The target is a response regulator from *Paenibacillus*, one of the proteins through which bacteria turn a sensed signal into a response; the chain modelled may be a single domain of it. Structures and binding effects alike are predictions from computed models, and nothing here was measured.

Target sequence: MDTILVVTDDSEIQDVFHAYLRNEGYFVIKVADGLETLNLVKSISFELVILDIQMLRTDSIQACIKIWKMSDTPMVLIKDLSKKT

The binder is a nanobody, numbered sequentially along the chain shown.

Starting binder sequence: QVQLVESGGGSVQAGGSLRLSCAASGSLFRYLTFGWFRQAPGKEREGVAALSAYYGNTYYADSVKGRFTVSLDNAKNTVYLQMNSLKPEDTALYYCAADGNVGRVSLDPSKYEYWGQGTQVTVSA

Here is the predicted structure of the unmutated complex.
Amino acid sequence: MDTILVVTDDSEIQDVFHAYLRNEGYFVIKVADGLETLNLVKSISFELVILDIQMLRTDSIQACIKIWKMSDTPMVLIKDLSKKT
Amino acid sequence: QVQLVESGGGSVQAGGSLRLSCAASGSLFRYLTFGWFRQAPGKEREGVAALSAYYGNTYYADSVKGRFTVSLDNAKNTVYLQMNSLKPEDTALYYCAADGNVGRVSLDPSKYEYWGQGTQVTVSA
């Protein structure tokens, strides 16, 4: 079963992507920490990484660069302009 | 895909103890968050305890805090619920649930994709 990583701290975004991707037959792992994404990519062979750029911090940006350099894994960047409470 | 199988249910007198087990299939065990839920006849399913396999953090419903302990054994891909000082109101069908969310523990059943079949716990007065 192909596995997709969704990286966002927004639980509603997590739920939307989970439902859609599960319906398409993927196993979905969700994480809220951009730095942990690097550890997960080292341990699991993902078919795709979906990354919410709104949650990225300076240290998370460096983790994303490392993932991009070390892996042929496709990455999709998303931006949610909605307000957070 | 994750399959969950609960075991360890049974009948016990009030004040007794039981340990429930939840065996999880698959190679992604340590990236899952687990929850224990229960449902008594005529009532809604309620969260009891949750645990992140990745971070080890836990969360408990107030009604079981101090009496129930959730734990895991990574080598056996198994999550446990130790239930002490059992009361008749703990009588329910107990479910193990899991989700591919790293670190976010929750007692909300809508946050869990994978469910076991349940194991019955009966506590007599």

The site on the target centres on a strand, F27 to V31, that is mostly greasy but carries one positive charge, K30. Around it lie helical residues of mixed character: Q14, D15, H18 and R22, then E36, L40 and S43, with I44 in a loop just after.

In the starting model, the binder's CDR3 did most of the work. D99 formed a salt bridge with the target's K30, G100 and V102 paired backbone to backbone with that same residue, and N101 and R104 hydrogen-bonded to Q14. K111 formed a salt bridge with D15, and E113 another with R22. From CDR1, L28 and Y31 covered greasy target residues, while Y54 in CDR2 met E36. This design was the first incumbent.

## Candidate 1: Y31N

The substitution fell in CDR1. Y31 lay against the target's L40 and I44 and hydrogen-bonded to S43. Asparagine is smaller and polar, and has no aromatic ring.

It would seem that Y31N left affinity for the target far lower, as predicted, and the incumbent stayed. The model gave no reliable placement for N31, so there were no new contacts from which to explain the drop.

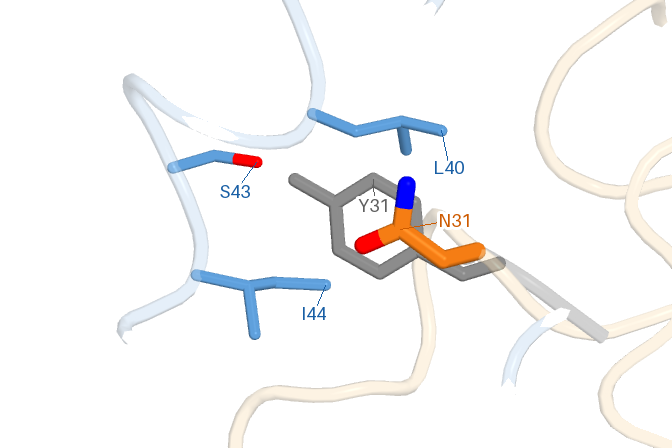
Y31N beside the target's L40, S43 and I44, with the old side chain in gray, the new one in orange and the target's residues in blue. Each close-up shows one of several predicted models, with close polar atoms joined by dashes; the text follows the consensus of the predictions, so the two can differ.

## Candidate 2: Y55K and G100F

Y55, in CDR2, made only marginal contact with the target's D33 and E36. G100, in CDR3, had no side chain to offer, but its backbone paired with that of K30. The two substitutions brought in a positive charge and a large aromatic ring.

With both installed, the binder was predicted to prove superior, and it became the incumbent. K55 now lay against E36. F100 covered F27 and I29 while keeping the backbone pairing with K30, though L28 and Y114 both gave up their contact with F27. A likely reason is that the ring added greasy surface over a greasy strand, but the pair was not tested separately.

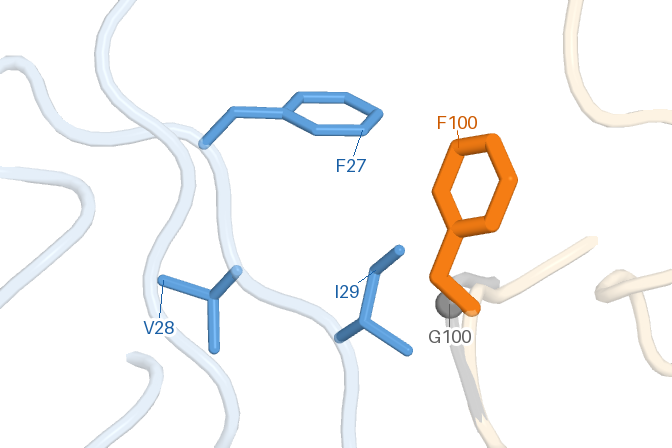
G100F beside the target's F27, V28 and I29.

## Candidate 3: N101Q

N101, in CDR3, hydrogen-bonded to the target's Q14 and rested against K30. Glutamine carries the same amide group on a chain one carbon longer.

In this model, N101Q rendered the binder stickier toward the target, and the substitution was carried forward. Q101 made the same listed contacts as N101. Elsewhere, Y114 gained a hydrogen bond to R22 and L28 lost its contact with I44. The extra length may have let the amide sit more favourably, but the contacts alone do not show it.

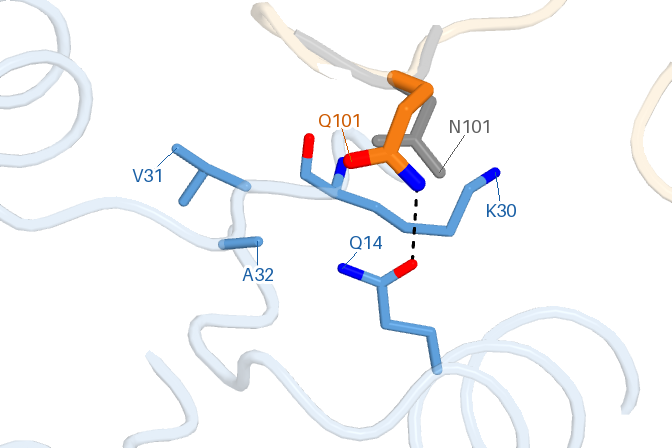
N101Q beside the target's Q14, K30, V31 and A32.

## Candidate 4: Y31D and K55R

In the incumbent, Y31 lay against the target's L40 and I44, without the earlier hydrogen bond to S43. K55 lay against E36 and formed a salt bridge with it. Y31D replaced a ring with a small negative side chain; K55R kept the positive charge.

With Y31D and K55R in place, predicted binding to the target was weaker than for the incumbent, which was retained. D31 had only slight contact with L40 and I44. R55 kept the salt bridge but not the packing, and Q101 no longer rested against K30. This general loss of packing may explain the result, but the pair cannot be divided.

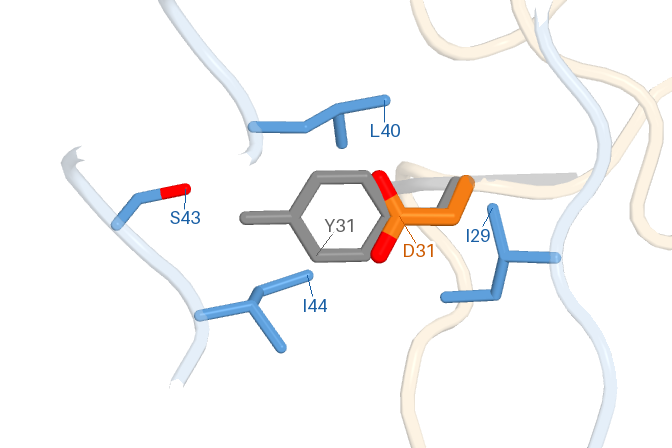
Y31D beside the target's I29, L40, S43 and I44.

## Candidate 5: L28S, F100W, V102T and Y114K

L28 touched the target's F27, and F100 covered F27 and I29. V102 lay against V31 and L40, and both F100 and V102 paired through their backbones with K30. Y114 hydrogen-bonded to R22. The four substitutions brought in a small polar residue, a larger ring, a more polar branched residue and a positive charge.

After these changes, the binder was predicted to hold on to the target far more loosely than the incumbent did, and none was kept. No dependable pose emerged. Lysine at 114 would have put a positive charge near the positive R22, a possible contributor among four.

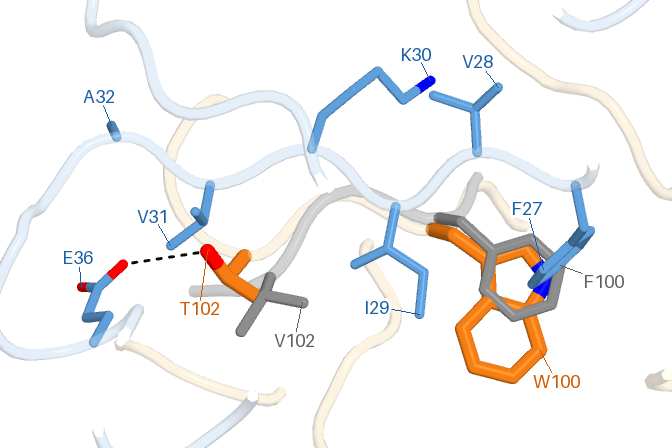
F100W and V102T beside the target's F27, V28, I29, K30, V31, A32 and E36.

## Candidate 6: K55Y and F100L

K55 held the target's E36 by packing and a salt bridge. F100 covered F27 and I29 and paired with K30's backbone. K55Y removed a charge; F100L exchanged a ring for a smaller greasy side chain.

It would seem that the pair left predicted affinity for the target lower, so the incumbent stood. Yet the contacts were plentiful: Y55 packed against E36 and hydrogen-bonded to it, and L100 touched F27, V28 and I29 and added a backbone hydrogen bond to K30. Y31 gained I29, and Y54 gained L40 and a hydrogen bond to E36. The lost positive charge opposite E36 is a plausible reason.

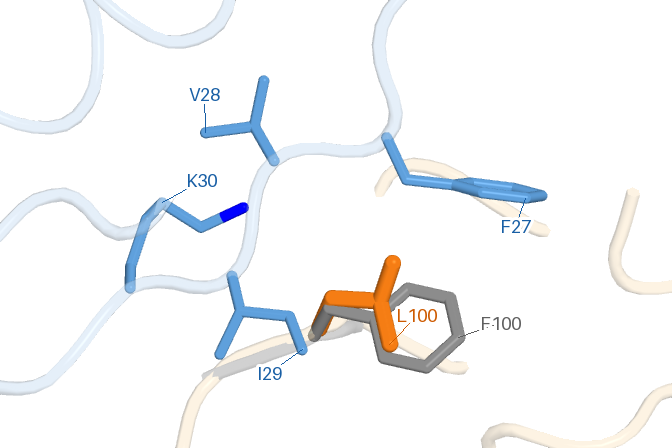
F100L beside the target's F27, V28, I29 and K30.

## Candidate 7: L32Q, S52A, Y54S and L107I

Only one of these four positions touched the target steadily: Y54, in CDR2, which lay against E36 and hydrogen-bonded to N39. L32 in CDR1, S52 in CDR2 and L107 in CDR3 made no lasting contact.

With all four installed, the binder was predicted to prove superior, and it became the incumbent. S54 hydrogen-bonded to E36, and Y31 regained its hydrogen bond to S43, while V102 lost L40. The small, polar serine may have suited E36 with less bulk, but the other three changes, which still touched nothing, could have helped in ways the contacts do not reveal.

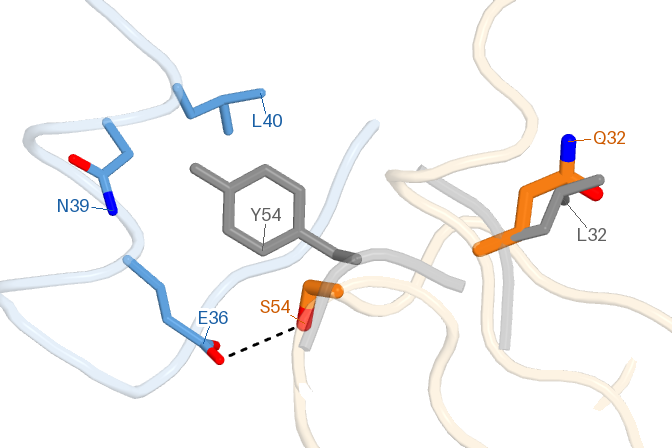
L32Q and Y54S beside the target's E36, N39 and L40.

## Candidate 8: R30Y, D99W, R104T and E113D

D99 formed a salt bridge with the target's K30. R104 hydrogen-bonded to the backbone of D9. E113 hydrogen-bonded to H18, and both packed against R22 and formed a salt bridge with it. R30, in CDR1, had no steady contact.

In this model, the four substitutions rendered the binder far less sticky toward the target, and all were dropped. The new side chains could not be placed with confidence. Tryptophan cannot supply the negative charge that D99 offered K30, which may be part of the cause.

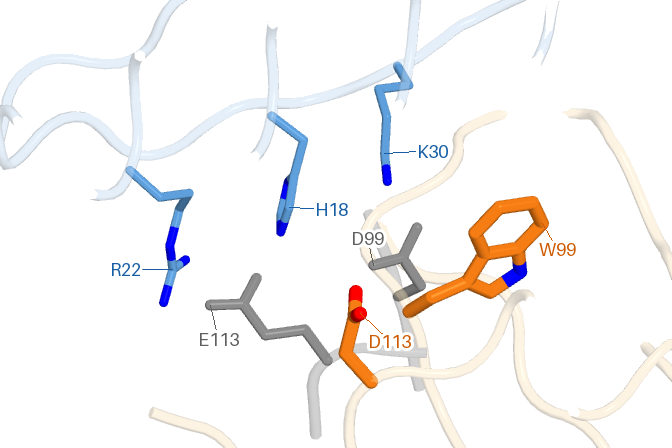
D99W and E113D beside the target's H18, R22 and K30.

## Candidate 9: A53V

A53, in CDR2, had no steady contact with the target. Valine is slightly larger and equally greasy.

With A53V in place, predicted binding to the target was about the same as for the incumbent, which was kept. V53 also made no steady contact, which fits the absence of any clear effect.

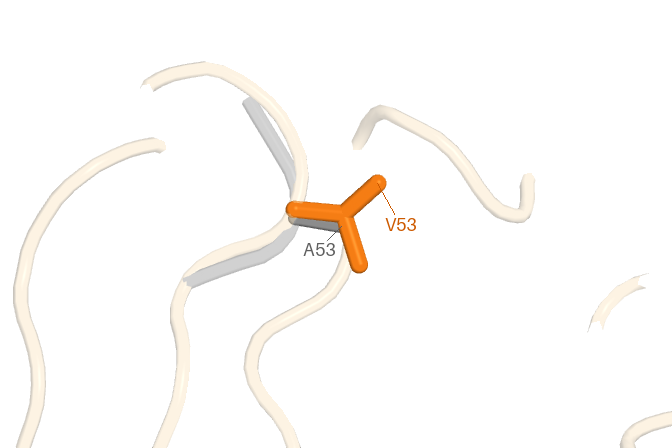
A53V, with no target residue close enough to be drawn.

## Candidate 10: L28F, Y31F, S54D and Y114H

L28 now touched the target's F27 and I44. Y31 lay against L40 and I44 and hydrogen-bonded to S43, S54 hydrogen-bonded to E36, and Y114 just reached R22 and F27. The substitutions enlarged one greasy residue, removed a hydroxyl, added a negative charge and replaced a tyrosine with histidine.

After these changes, the binder was predicted to hold on to the target far more loosely than the incumbent did, and the incumbent remained. No trustworthy pose was available. Aspartate at 54 would have set a negative charge near the negative E36, one possible fault among the four.

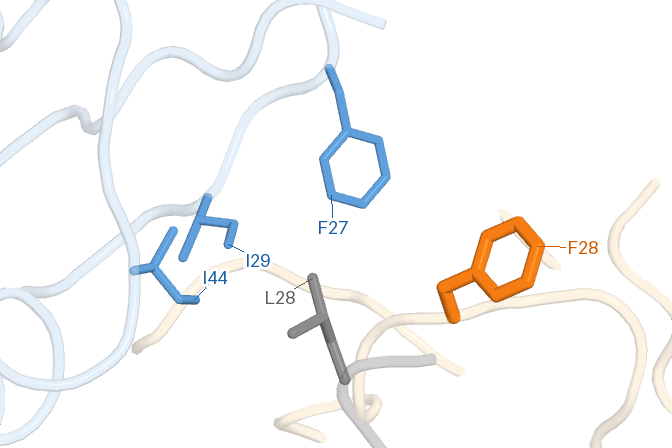
L28F, laid onto the earlier design's pose, beside the target's F27, I29 and I44.

## Candidate 11: F100A and Q101N

F100 covered the target's F27 and I29 and paired with K30's backbone. Q101 hydrogen-bonded to Q14 and rested against K30. Both replacements were smaller.

It would seem that the pair left predicted affinity for the target far lower, and neither was kept. On paper, A100 and N101 kept every contact of their predecessors, and A100 added a backbone hydrogen bond to K30. V102 gained L40 and Y114 gained F27, but Y31 lost S43 and S54 lost E36. Alanine has far less greasy surface than phenylalanine, a likely part of the reason.

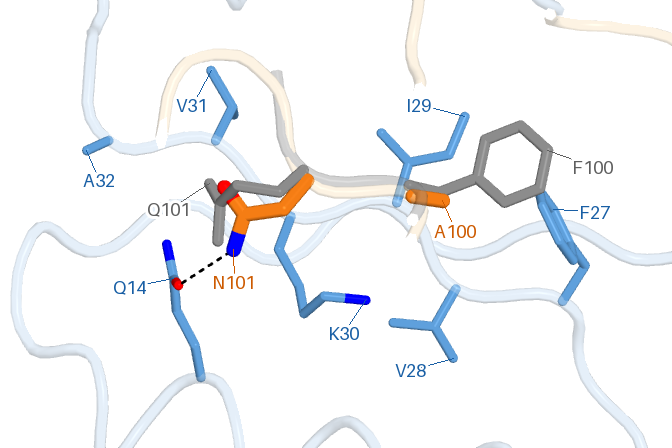
F100A and Q101N beside the target's Q14, F27, V28, I29, K30, V31 and A32.

## Candidate 12: L28I, R30H, S54E and Y114K

L28 touched the target's F27 and I44, S54 hydrogen-bonded to E36, Y114 made slight contact with R22 and F27, and R30 had no steady contact. L28I altered only the shape of a greasy side chain; the others changed charge or polarity.

With these four installed, the binder was predicted to prove far inferior, and the incumbent stayed in place. Once more the pose was too uncertain to read. Glutamate at 54 would have faced E36 with a like charge, a reasonable suspicion but not an isolated cause.

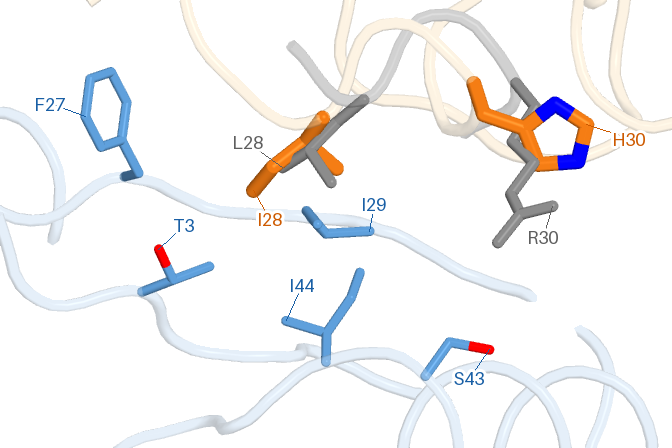
L28I and R30H beside the target's T3, F27, I29, S43 and I44.

## Candidate 13: Y31D and K55R

This pair had been tried on an earlier incumbent. Now Y31 lay against the target's L40 and I44 and also hydrogen-bonded to S43, while K55 packed against E36 and formed a salt bridge with it.

In this model, the pair rendered the binder no more or less sticky toward the target, and the incumbent was retained. D31 kept only L40, and R55 kept its packing on E36 without a listed salt bridge. V102 gained L40, which may have offset some of the loss.

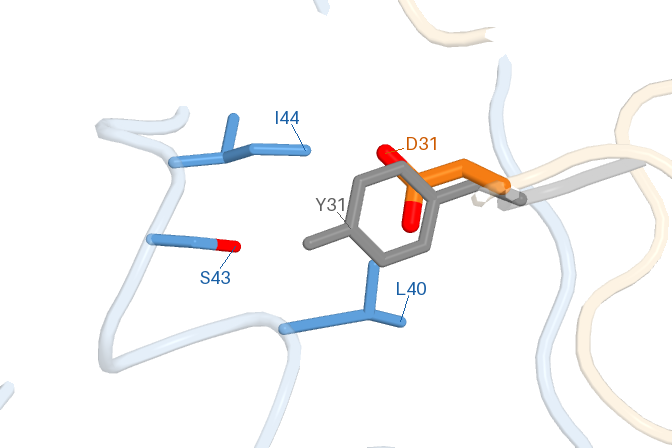
Y31D, from the pair with K55R, beside the target's L40, S43 and I44.

## Candidate 14: Y31F

Here position 31 changed alone. Y31 lay against the target's L40 and I44 and hydrogen-bonded to S43. Phenylalanine keeps the ring but lacks the hydroxyl.

With Y31F in place, predicted binding to the target was far weaker than for the incumbent, which held its place. F31 had no reliable pose. It could not have made a side-chain hydrogen bond to S43, but whether that loss drove the result was left open.

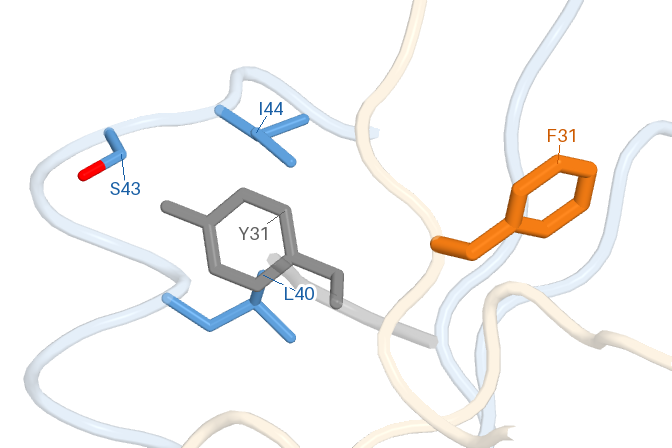
Y31F, laid onto the earlier design's pose, beside the target's L40, S43 and I44.

## Candidate 15: Y31D

The same tyrosine, with the same contacts to the target's L40, I44 and S43, was replaced by aspartate, this time without K55R.

After Y31D, the binder was predicted to hold on to the target about as tightly as the incumbent did, so no change was carried forward. D31 touched L40 but lost I44 and the hydrogen bond to S43, while V102 gained L40. Since that hydrogen bond was lost here without clear cost, its loss alone cannot account for the drop with Y31F.

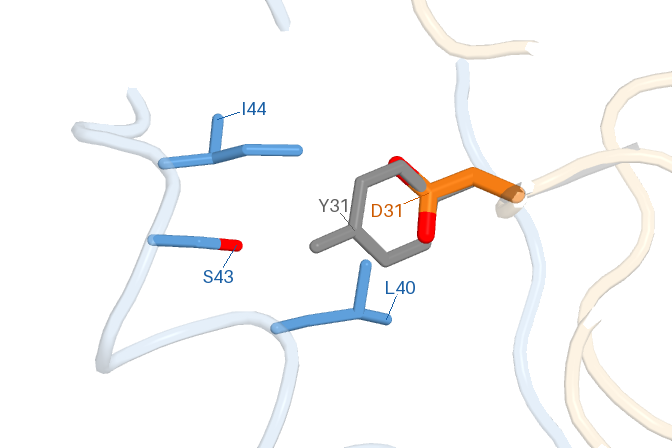
Y31D, tested alone, beside the target's L40, S43 and I44.

## Candidate 16: D99E, G103A, R104V and E113D

D99 formed a salt bridge with the target's K30, and R104 hydrogen-bonded to the backbone of D9. E113 hydrogen-bonded to H18 and held R22 by packing and a salt bridge. G103 only grazed E36. Two of the substitutions kept a negative charge but changed its reach.

It would seem that the set left predicted affinity for the target far lower, and the incumbent stood. E99 kept its salt bridge. D113 kept H18 and its packing on R22 but lost the salt bridge, V104 made only slight contact with A32, and A103 touched nothing steadily. S54 and K55 also lost contacts with E36. The loss of several polar contacts together is a likely reason.

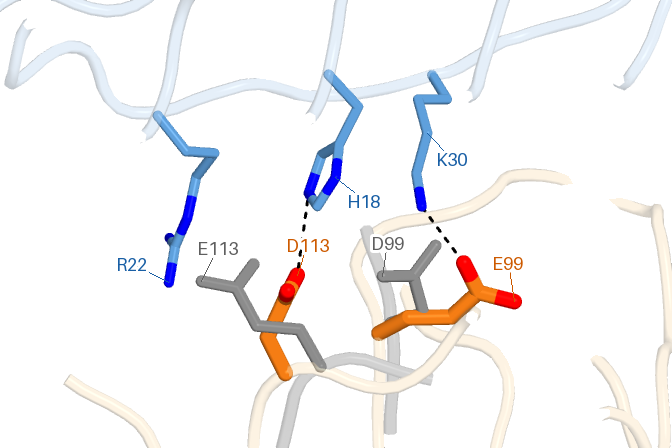
D99E and E113D beside the target's H18, R22 and K30.

## Candidate 17: K55Y and Q101T

K55 packed against the target's E36 and formed a salt bridge with it. Q101 hydrogen-bonded to Q14 and rested against K30. Tyrosine has no positive charge, and threonine is shorter than glutamine and has no amide.

With both installed, the binder was predicted to prove far inferior, and neither was adopted. Y55 hydrogen-bonded to D33 and still packed against E36, but T101 had only slight contact with Q14 and K30, and S54 lost its hydrogen bond to E36. Threonine's shortness probably contributed.

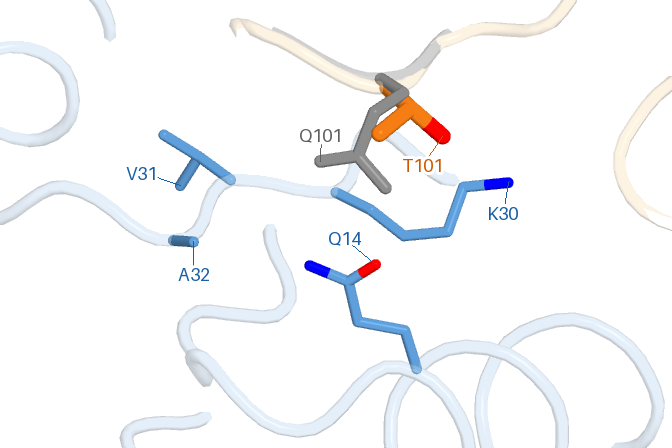
Q101T beside the target's Q14, K30, V31 and A32.

## Candidate 18: R30Y and G103K

R30 had no steady contact with the target, and G103 only grazed E36. G103K put a long, positive side chain near a negative part of the target.

In this model, the pair rendered the binder far less sticky toward the target, so the incumbent was kept. K103 did gain packing and a salt bridge with D33, while Y30 touched nothing steadily and S54 lost its hydrogen bond to E36. The contacts do not explain so large a drop.

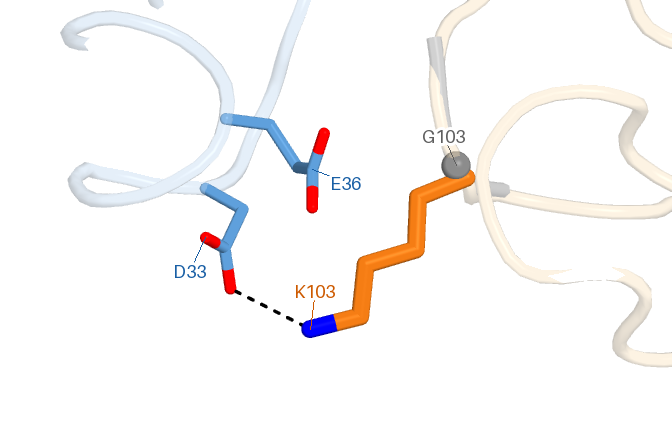
G103K beside the target's D33 and E36.

## Candidate 19: R30D and F100L

R30 again had no steady contact to lose, though R30D reversed its charge. F100 covered the target's F27 and I29 and paired with K30's backbone.

With R30D and F100L in place, predicted binding to the target was far weaker than for the incumbent, which was left unchanged. No dependable pose was found. Leucine lacks the aromatic ring, which may have mattered, but the effect of the charge reversal cannot be separated from it.

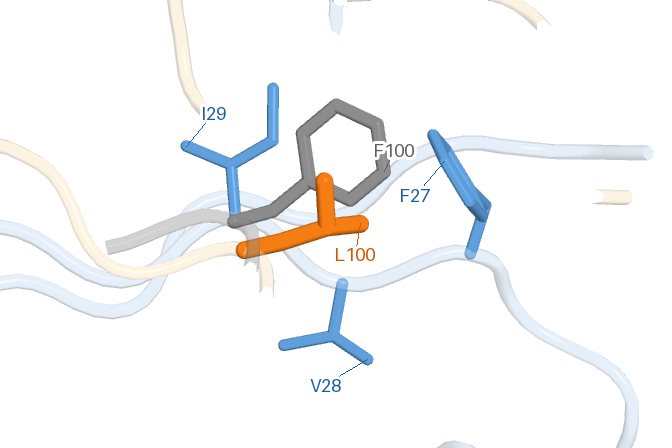
F100L, from the pair with R30D, beside the target's F27, V28 and I29.

## The final design

The overall best was the incumbent set by candidate 7. It carried L32Q, S52A, Y54S, Y55K, G100F, N101Q and L107I, and was predicted to bind far better than the starting design.

Final binder sequence: QVQLVESGGGSVQAGGSLRLSCAASGSLFRYQTFGWFRQAPGKEREGVAALAASKGNTYYADSVKGRFTVSLDNAKNTVYLQMNSLKPEDTALYYCAADFQVGRVSIDPSKYEYWGQGTQVTVSA

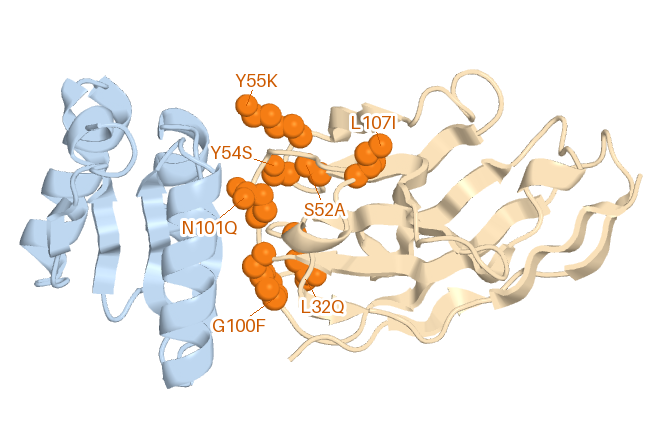
The whole final complex, with the target in pale blue, the binder in pale orange and the side chains that differ from the start as orange spheres.

## What this target wants from a binder

The predictions favor a CDR3 that runs along the target's strand, pairing with K30's backbone and covering F27 and I29. At binder position 100 they favor a large aromatic side chain: phenylalanine came in with a gain, and tryptophan, leucine and alanine all appeared in weaker candidates, though always with other changes. At 101, glutamine was better than asparagine when tested alone, and threonine fared badly in a pair.

Charge should complement the target. A positive side chain at 55 suits E36; lysine is the safest choice, arginine gave mixed results in pairs, and both pairs with tyrosine were weaker. Small, polar serine at 54 belongs to the best design, whereas acidic replacements there appeared only in much weaker groups. Aspartate at 99 and glutamate at 113 match K30 and R22, and R104 and K111 add polar contacts with D9 and D15. Changes at 99, 104 and 113 always accompanied large predicted losses, but never alone; K111 was never varied.

At 31, tyrosine or aspartate is favored over phenylalanine or asparagine, for reasons the contacts do not settle. L28 and V102 are best left greasy and unchanged, although no test isolated either. The predictions also advise against positive charge at 114, near R22, and against casual changes at 30 or 103, where few contacts gave warning of the losses seen in combination. Position 53 tolerated valine.